The target was a type II toxin-antitoxin system mRNA interferase toxin of the RelE/StbE family, from Pseudomonadota.

Target sequence: MQEIRYTSRFKLSAGTIWSFAKKIDKLLMDAVSLLAVDEALPRSYFDHELTGEWKDFRDCHLRPDLILIYRKPDDNRLELVRLGSHSEIGF

Starting minibinder, 90 residues: MLSREEILEKLEELAREFQEFFSGEKAKGFREAIKSFRKNPDGLDEVRFQGRKMLLDLKIKVTKEKNPEKKEELEKKHKELMKFFDEVLQ

The two are predicted to dock like this:
Amino acid sequence: MQEIRYTSRFKLSAGTIWSFAKKIDKLLMDAVSLLAVDEALPRSYFDHELTGEWKDFRDCHLRPDLILIYRKPDDNRLELVRLGSHSEIGF
Amino acid sequence: MLSREEILEKLEELAREFQEFFSGEKAKGFREAIKSFRKNPDGLDEVRFQGRKMLLDLKIKVTKEKNPEKKEELEKKHKELMKFFDEVLQ
């Protein structure tokens, strides 16, 4: 089981979303609970590695335009890095 | 939206009802956030974040639980806490 860490950028994004769109809260919990126990995400999440300046980070889609960026620095940690749309993240 | 006093009263009720989730190590941040919120109304956002973090920890327990009867009990608790936070903390 992985220790979950939250970046400051993620906390700001998640805080806004949790206040505004409660359905997204469930989508996030469903995805993160699987990642935290090292279960494969369903194919519909399009979970994949990022490249370039985002090397070692992963991207999964909670919705078509709601992206969770995360990484696993080692076997014991899960870091939630960013949450937002493609444009908000800069993709 | 509930007043700060109403929110604090309901959080106290919740802590008594779900004592196993609110007295342990994983709830330390939530308890500290409530203390800050009692002193300063600007602390509500941290209470919201710490509450959602505890819900996530409970969801992970649900995901890990292999006993079907215990898993169903944990899912019910998770749903109850989700509903409470949606109604009280918005």

All structures and outcomes described here were predicted by computation, and none was measured.

## Variant 1: F49L/R52Q

In helix 3 of the starting binder, which served as the reference, Phe49 lay against the target's Tyr6, Lys11 and Trp18, while Arg52 touched target Trp18 and formed a salt bridge with Asp25. The variant was predicted to be affinity-lowering. It could not be placed reliably on the target. Loss of the aromatic ring, the positive charge or both may have been responsible.

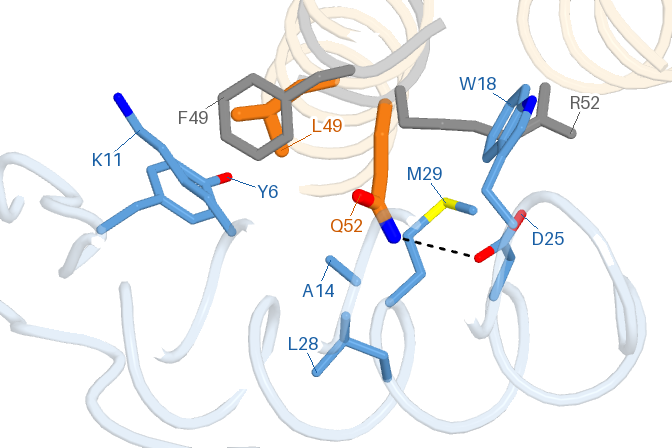
F49L and R52Q near target Tyr6, Lys11, Trp18 and Asp25, with old side chains in gray, new ones in orange and target residues in blue. Dashes in these pictures mark polar contacts in a single prediction; some don't hold up in repeat predictions, and the text doesn't count them.

## Variant 2: F49H/L56H

Histidine replaced both Phe49 and Leu56, which had rested on the target's Ile4, Met29 and Val32. Predicted binding was worse than that of the reference. No dependable binding geometry emerged, but polar rings plausibly made poor substitutes on this largely hydrophobic surface.

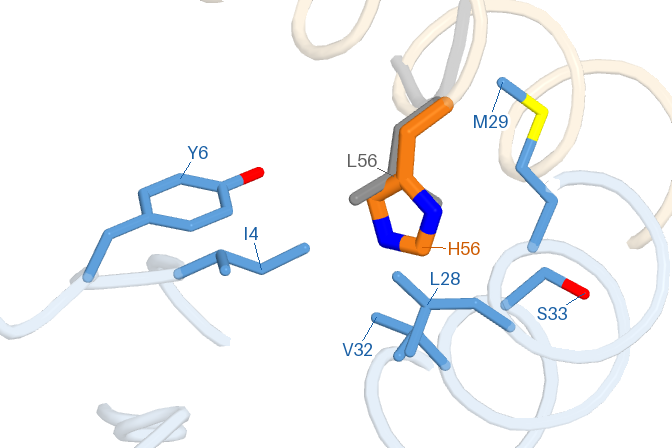
L56H, superimposed on the reference pose, near target Ile4, Met29 and Val32.

## Variant 3: T63Y/Q90W

The binder's Thr63 hydrogen-bonded to target Ser33, and its terminal Gln90 grazed target Trp18 and Ser19. The prediction for T63Y/Q90W: a worse binder. The arrangement of the complex was uncertain, so crowding by either large ring remained only a possible explanation.

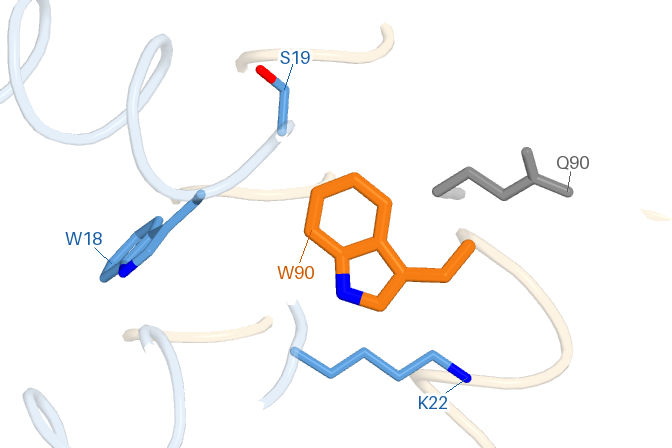
Q90W near target Trp18, Ser19 and Lys22.

## Variant 4: R52K/M82L

These mutations changed Arg52, the partner of target Asp25, and Met82 in helix 4, which touched target Met29. They left computed affinity about as it was, and the reference was kept. Lys52 lost the salt bridge but hydrogen-bonded to the backbone of target Ala14 and met Trp18 and Phe20. Leu82 also reached target Phe20. The new contacts may have offset those lost.

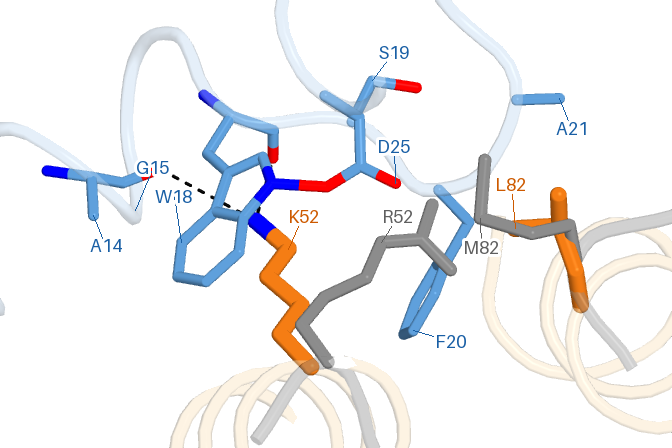
R52K and M82L near target Ala14, Trp18, Phe20 and Asp25.

## Variant 5: K64I/D86Q

The binder's Lys64 lay against target Met1 and Val37, and its Asp86 against target Lys22. K64I/D86Q left the modelled hold on the target essentially unchanged and was not adopted. Ile64 kept only the Val37 contact, while Gln86 touched target Phe20 and hydrogen-bonded to its backbone, apparently an even exchange.

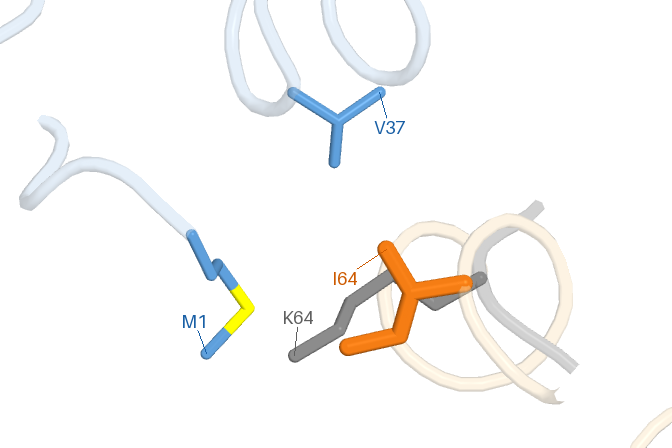
K64I near target Met1 and Val37.

## Variant 6: L55V/K59H

In helix 3, Leu55 and Lys59 both touched target Met29, and Lys59 formed a salt bridge with target Asp30. The prediction classed this variant as affinity-lowering. No reliable complex was obtained. Valine is shorter than leucine and less suited to helices, and histidine is mostly uncharged, so either mutation could have hurt.

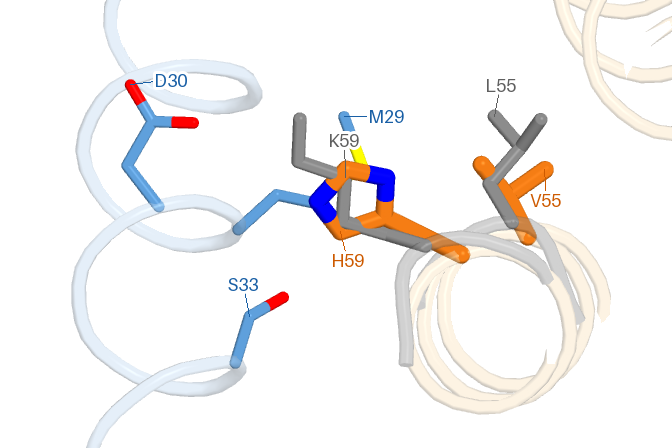
L55V and K59H near target Met29, Asp30 and Ser33.

## Variant 7: F49M/L56R

Methionine replaced Phe49 beside target Tyr6, and arginine replaced Leu56 over target Ile4, Met29 and Val32. Binding was computed to be worse than that of the reference. The binder's position was unresolved, although burying a charge among those nonpolar side chains would probably be costly, as might losing the ring.

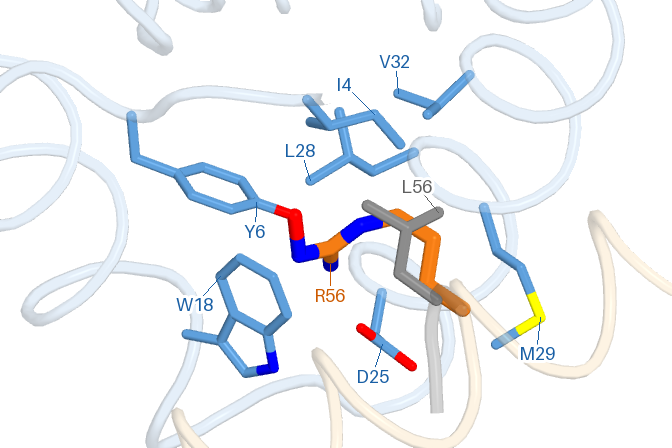
L56R near target Ile4, Tyr6, Met29 and Val32.

## Variant 8: I60E/Q90H

The binder's Ile60 sat against target Ile4, Ser33 and Ala36, whereas its Gln90 made only glancing contact. The expected result of I60E/Q90H: a poorer binder. There was no trustworthy pose to inspect, but a carboxylate seemed ill suited to the mostly nonpolar site of Ile60.

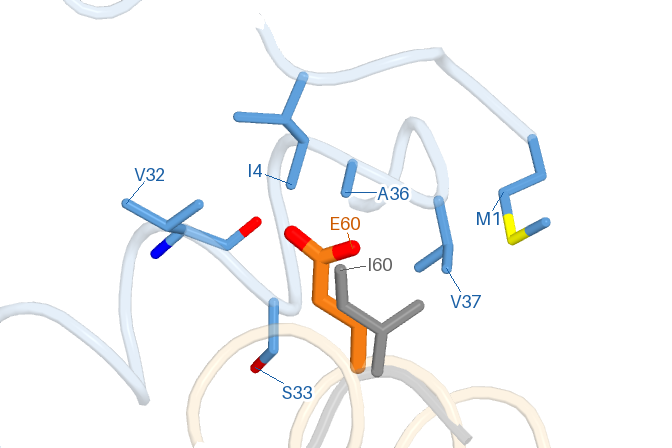
I60E, superimposed on the reference pose, near target Ile4, Ser33 and Ala36.

## Variant 9: L55M/Q90N

Leu55, which rested on target Met29, was changed together with the peripheral Gln90. The pair left predicted affinity much the same and was not retained. Met55 only brushed Met29, Asn90 skimmed target Trp18, Lys22 and Asp25, and binder Ile60 gained contact with target Met1. Close packing at position 55 therefore appeared dispensable.

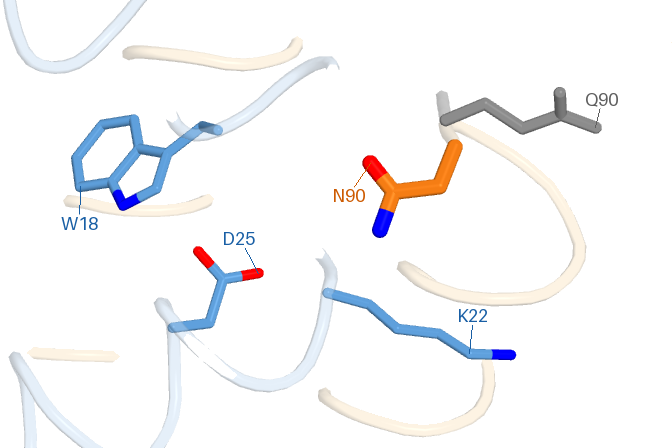
Q90N near target Trp18, Lys22 and Asp25.

## Variant 10: R48Q/F49I

The binder's Arg48 scarcely reached target Trp18 and Ser19, while its neighbor Phe49 lay on target Tyr6, Lys11 and Trp18. R48Q/F49I left the predicted hold looser than that of the reference. No clear pose emerged. Every variant lacking Phe49 had fared worse, suggesting a need for its nonpolar ring, although each carried a second mutation.

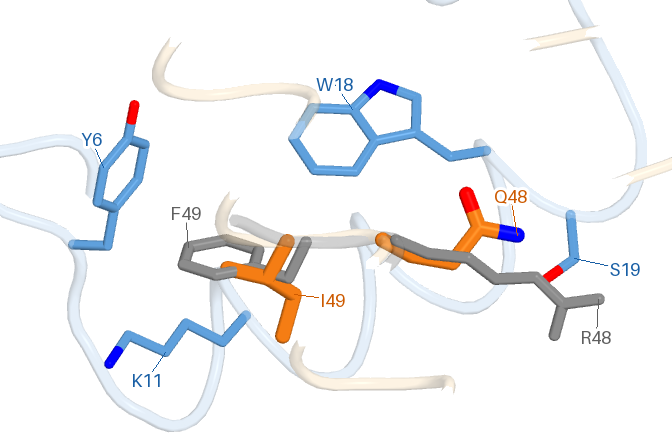
R48Q and F49I near target Tyr6, Lys11, Trp18 and Ser19.

## Variant 11: K79E/D86H

In helix 4, Lys79 had no lasting contact with the target, and Asp86 touched target Lys22. The variant was predicted to be strongly affinity-enhancing and became the reference. His86 kept the Lys22 contact and also lay against target Asp25, forming a hydrogen bond with it. Binder Met82 reached Asp25 too, while Phe49 lost its contact with target Trp18.

Replacing a carboxylate near Asp25 with a hydrogen-bonding partner probably turned repulsion into attraction. Glu79 might have contributed through longer-range electrostatics, and the two effects were not separated.

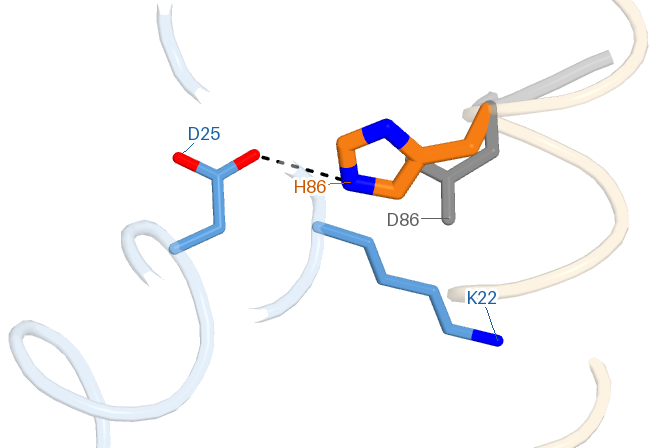
D86H near target Lys22 and Asp25.

## Variant 12: T63V/K83D

In the new reference, Thr63 still hydrogen-bonded to target Ser33, and Lys83 had no steady partner on the target. Predicted binding after T63V/K83D was better, and both mutations were carried forward. Asp83 formed a salt bridge with target Lys22, while Val63 only grazed target Ser33, Leu34 and Val37. The charge reversal offered the likelier explanation, though it was not tested alone. The hydrogen bond at position 63 was evidently not essential here.

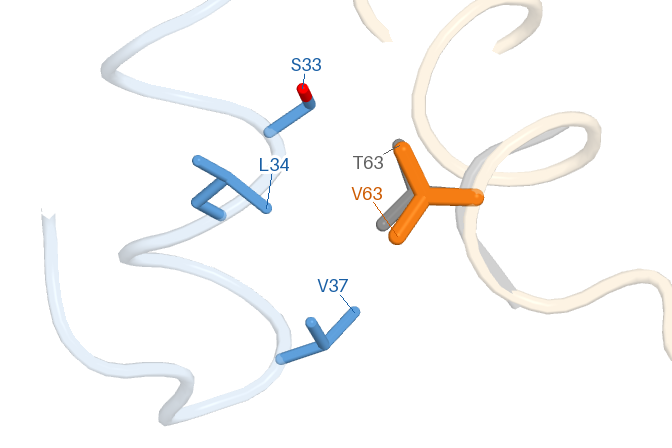
T63V near target Ser33, Leu34 and Val37.

## Variant 13: I7K/H78W

Ile7 in helix 1 made no persistent target contact, and His78 in helix 4 just reached target Met29. The prediction for I7K/H78W: a better binder, which became the reference. Trp78 lay against target Lys26 and Met29, and binder Arg52 also gained contact with Met29, while Lys7 stayed out of the interface. The larger ring plausibly covered more nonpolar surface, although an indirect effect of Lys7 could not be excluded.

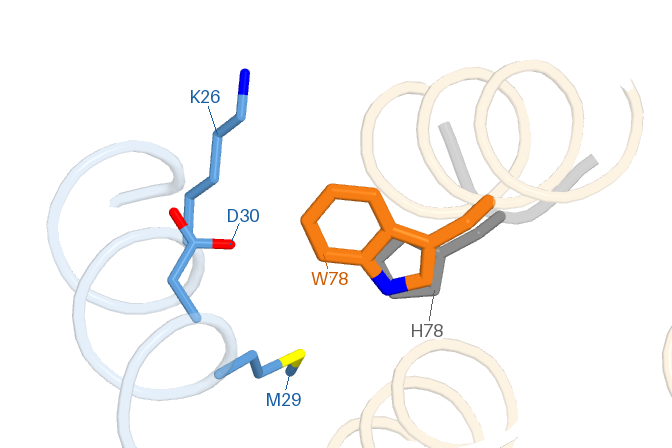
H78W near target Lys26, Met29 and Asp30.

## Variant 14: R4K/G43K

Neither Arg4 in helix 1 nor Gly43 in helix 3 consistently touched the target. The mutations left expected affinity about where it was, and the reference stood. Neither lysine found a stable partner on the target, which fitted the neutral result.

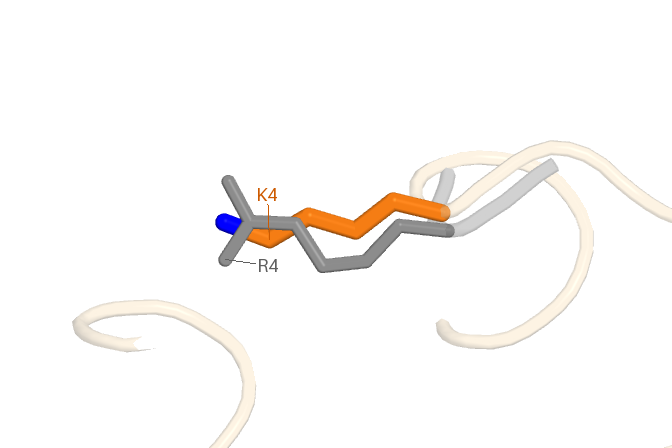
R4K, with no target residue close enough to be drawn.

## Variant 15: F22L/K70R

The binder's Phe22, in a loop, and Lys70, in helix 4, also lay outside the interface. F22L/K70R left the computed hold much as it was and was set aside. The replacements made no steady target contacts either, probably explaining their lack of effect.

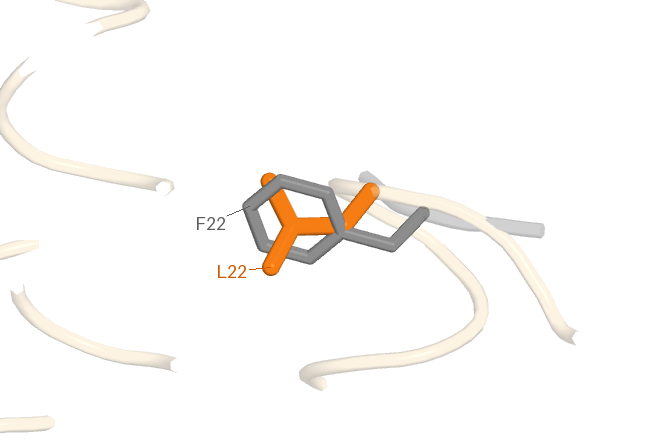
F22L, with no target residue near enough to be shown.

## Variant 16: R48E/I60V

In the current reference, Arg48 rested on target Phe20, and Ile60 on target Met1, Ser33 and Ala36. The variant was modelled as affinity-lowering. Glu48 lost steady contact with the target, and the shorter Val60 no longer reached Ala36. Either loss may have mattered, and added packing between binder Asp83 and target Lys22 apparently did not compensate.

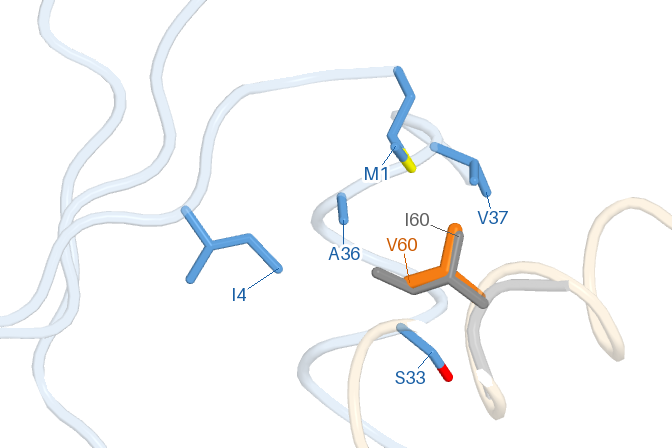
I60V near target Met1, Ser33 and Ala36.

## Variant 17: L56H/F85M

The binder's Leu56 sat among target Ile4, Met29, Val32 and Ser33, while Phe85 in helix 4 had no regular target contact. Predicted binding was far worse than that of the reference. His56 touched target Tyr6, Leu28, Met29 and Val32, Met85 reached target Trp18, and binder Arg52 lost its contact with Met29. A polar ring in a hydrophobic site was the likely cause, consistent with the other variants at position 56, although none changed it alone.

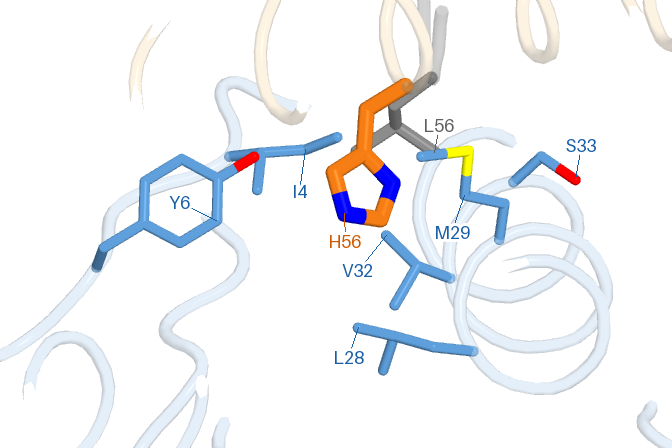
L56H near target Ile4, Tyr6, Leu28, Met29 and Val32.

## The resulting design

The best design was variant 13, which carried I7K/T63V/H78W/K79E/K83D/D86H and was predicted to bind far better than the starting binder.

Final sequence: MLSREEKLEKLEELAREFQEFFSGEKAKGFREAIKSFRKNPDGLDEVRFQGRKMLLDLKIKVVKEKNPEKKEELEKKWEELMDFFHEVLQ

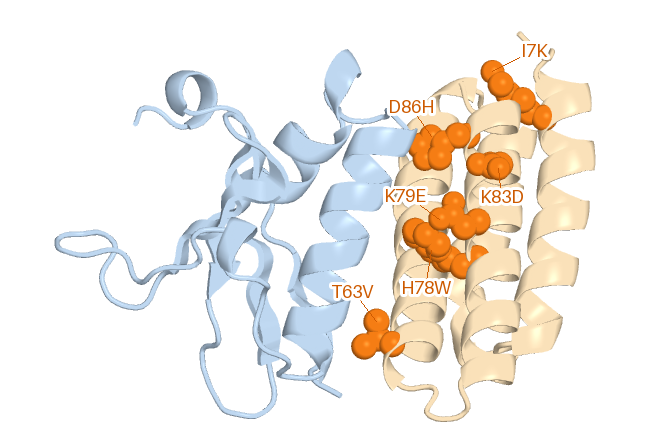
The final complex, with the target in pale blue, the binder in pale orange and side chains that differ from the start as orange spheres.

## What the predictions favored

The predictions favored a nonpolar face on binder helix 3, with Phe49 against target Tyr6 and Lys11, Leu56 against target Ile4, Met29 and Val32, and Ile60 reaching target Ala36. Beside these, the positively charged Arg52 and Lys59 paired with target Asp25 and Asp30. Lysine at binder position 52 and methionine at 55 were tolerated.

The predicted gains all accompanied new contacts from helix 4: a large aromatic at 78 over target Lys26 and Met29, an acid at 83 opposite target Lys22, and a histidine at 86 hydrogen-bonded to target Asp25. Because mutations came in pairs, these individual preferences remained inferences.

The changes to avoid, on the same evidence, were polar or charged side chains at binder positions 56 and 60 and replacement of Phe49. Variants that shortened Ile60, removed the positive charge at 48 or 59, or put tyrosine at 63 were also disfavored, while those confined to positions outside the interface made little predicted difference.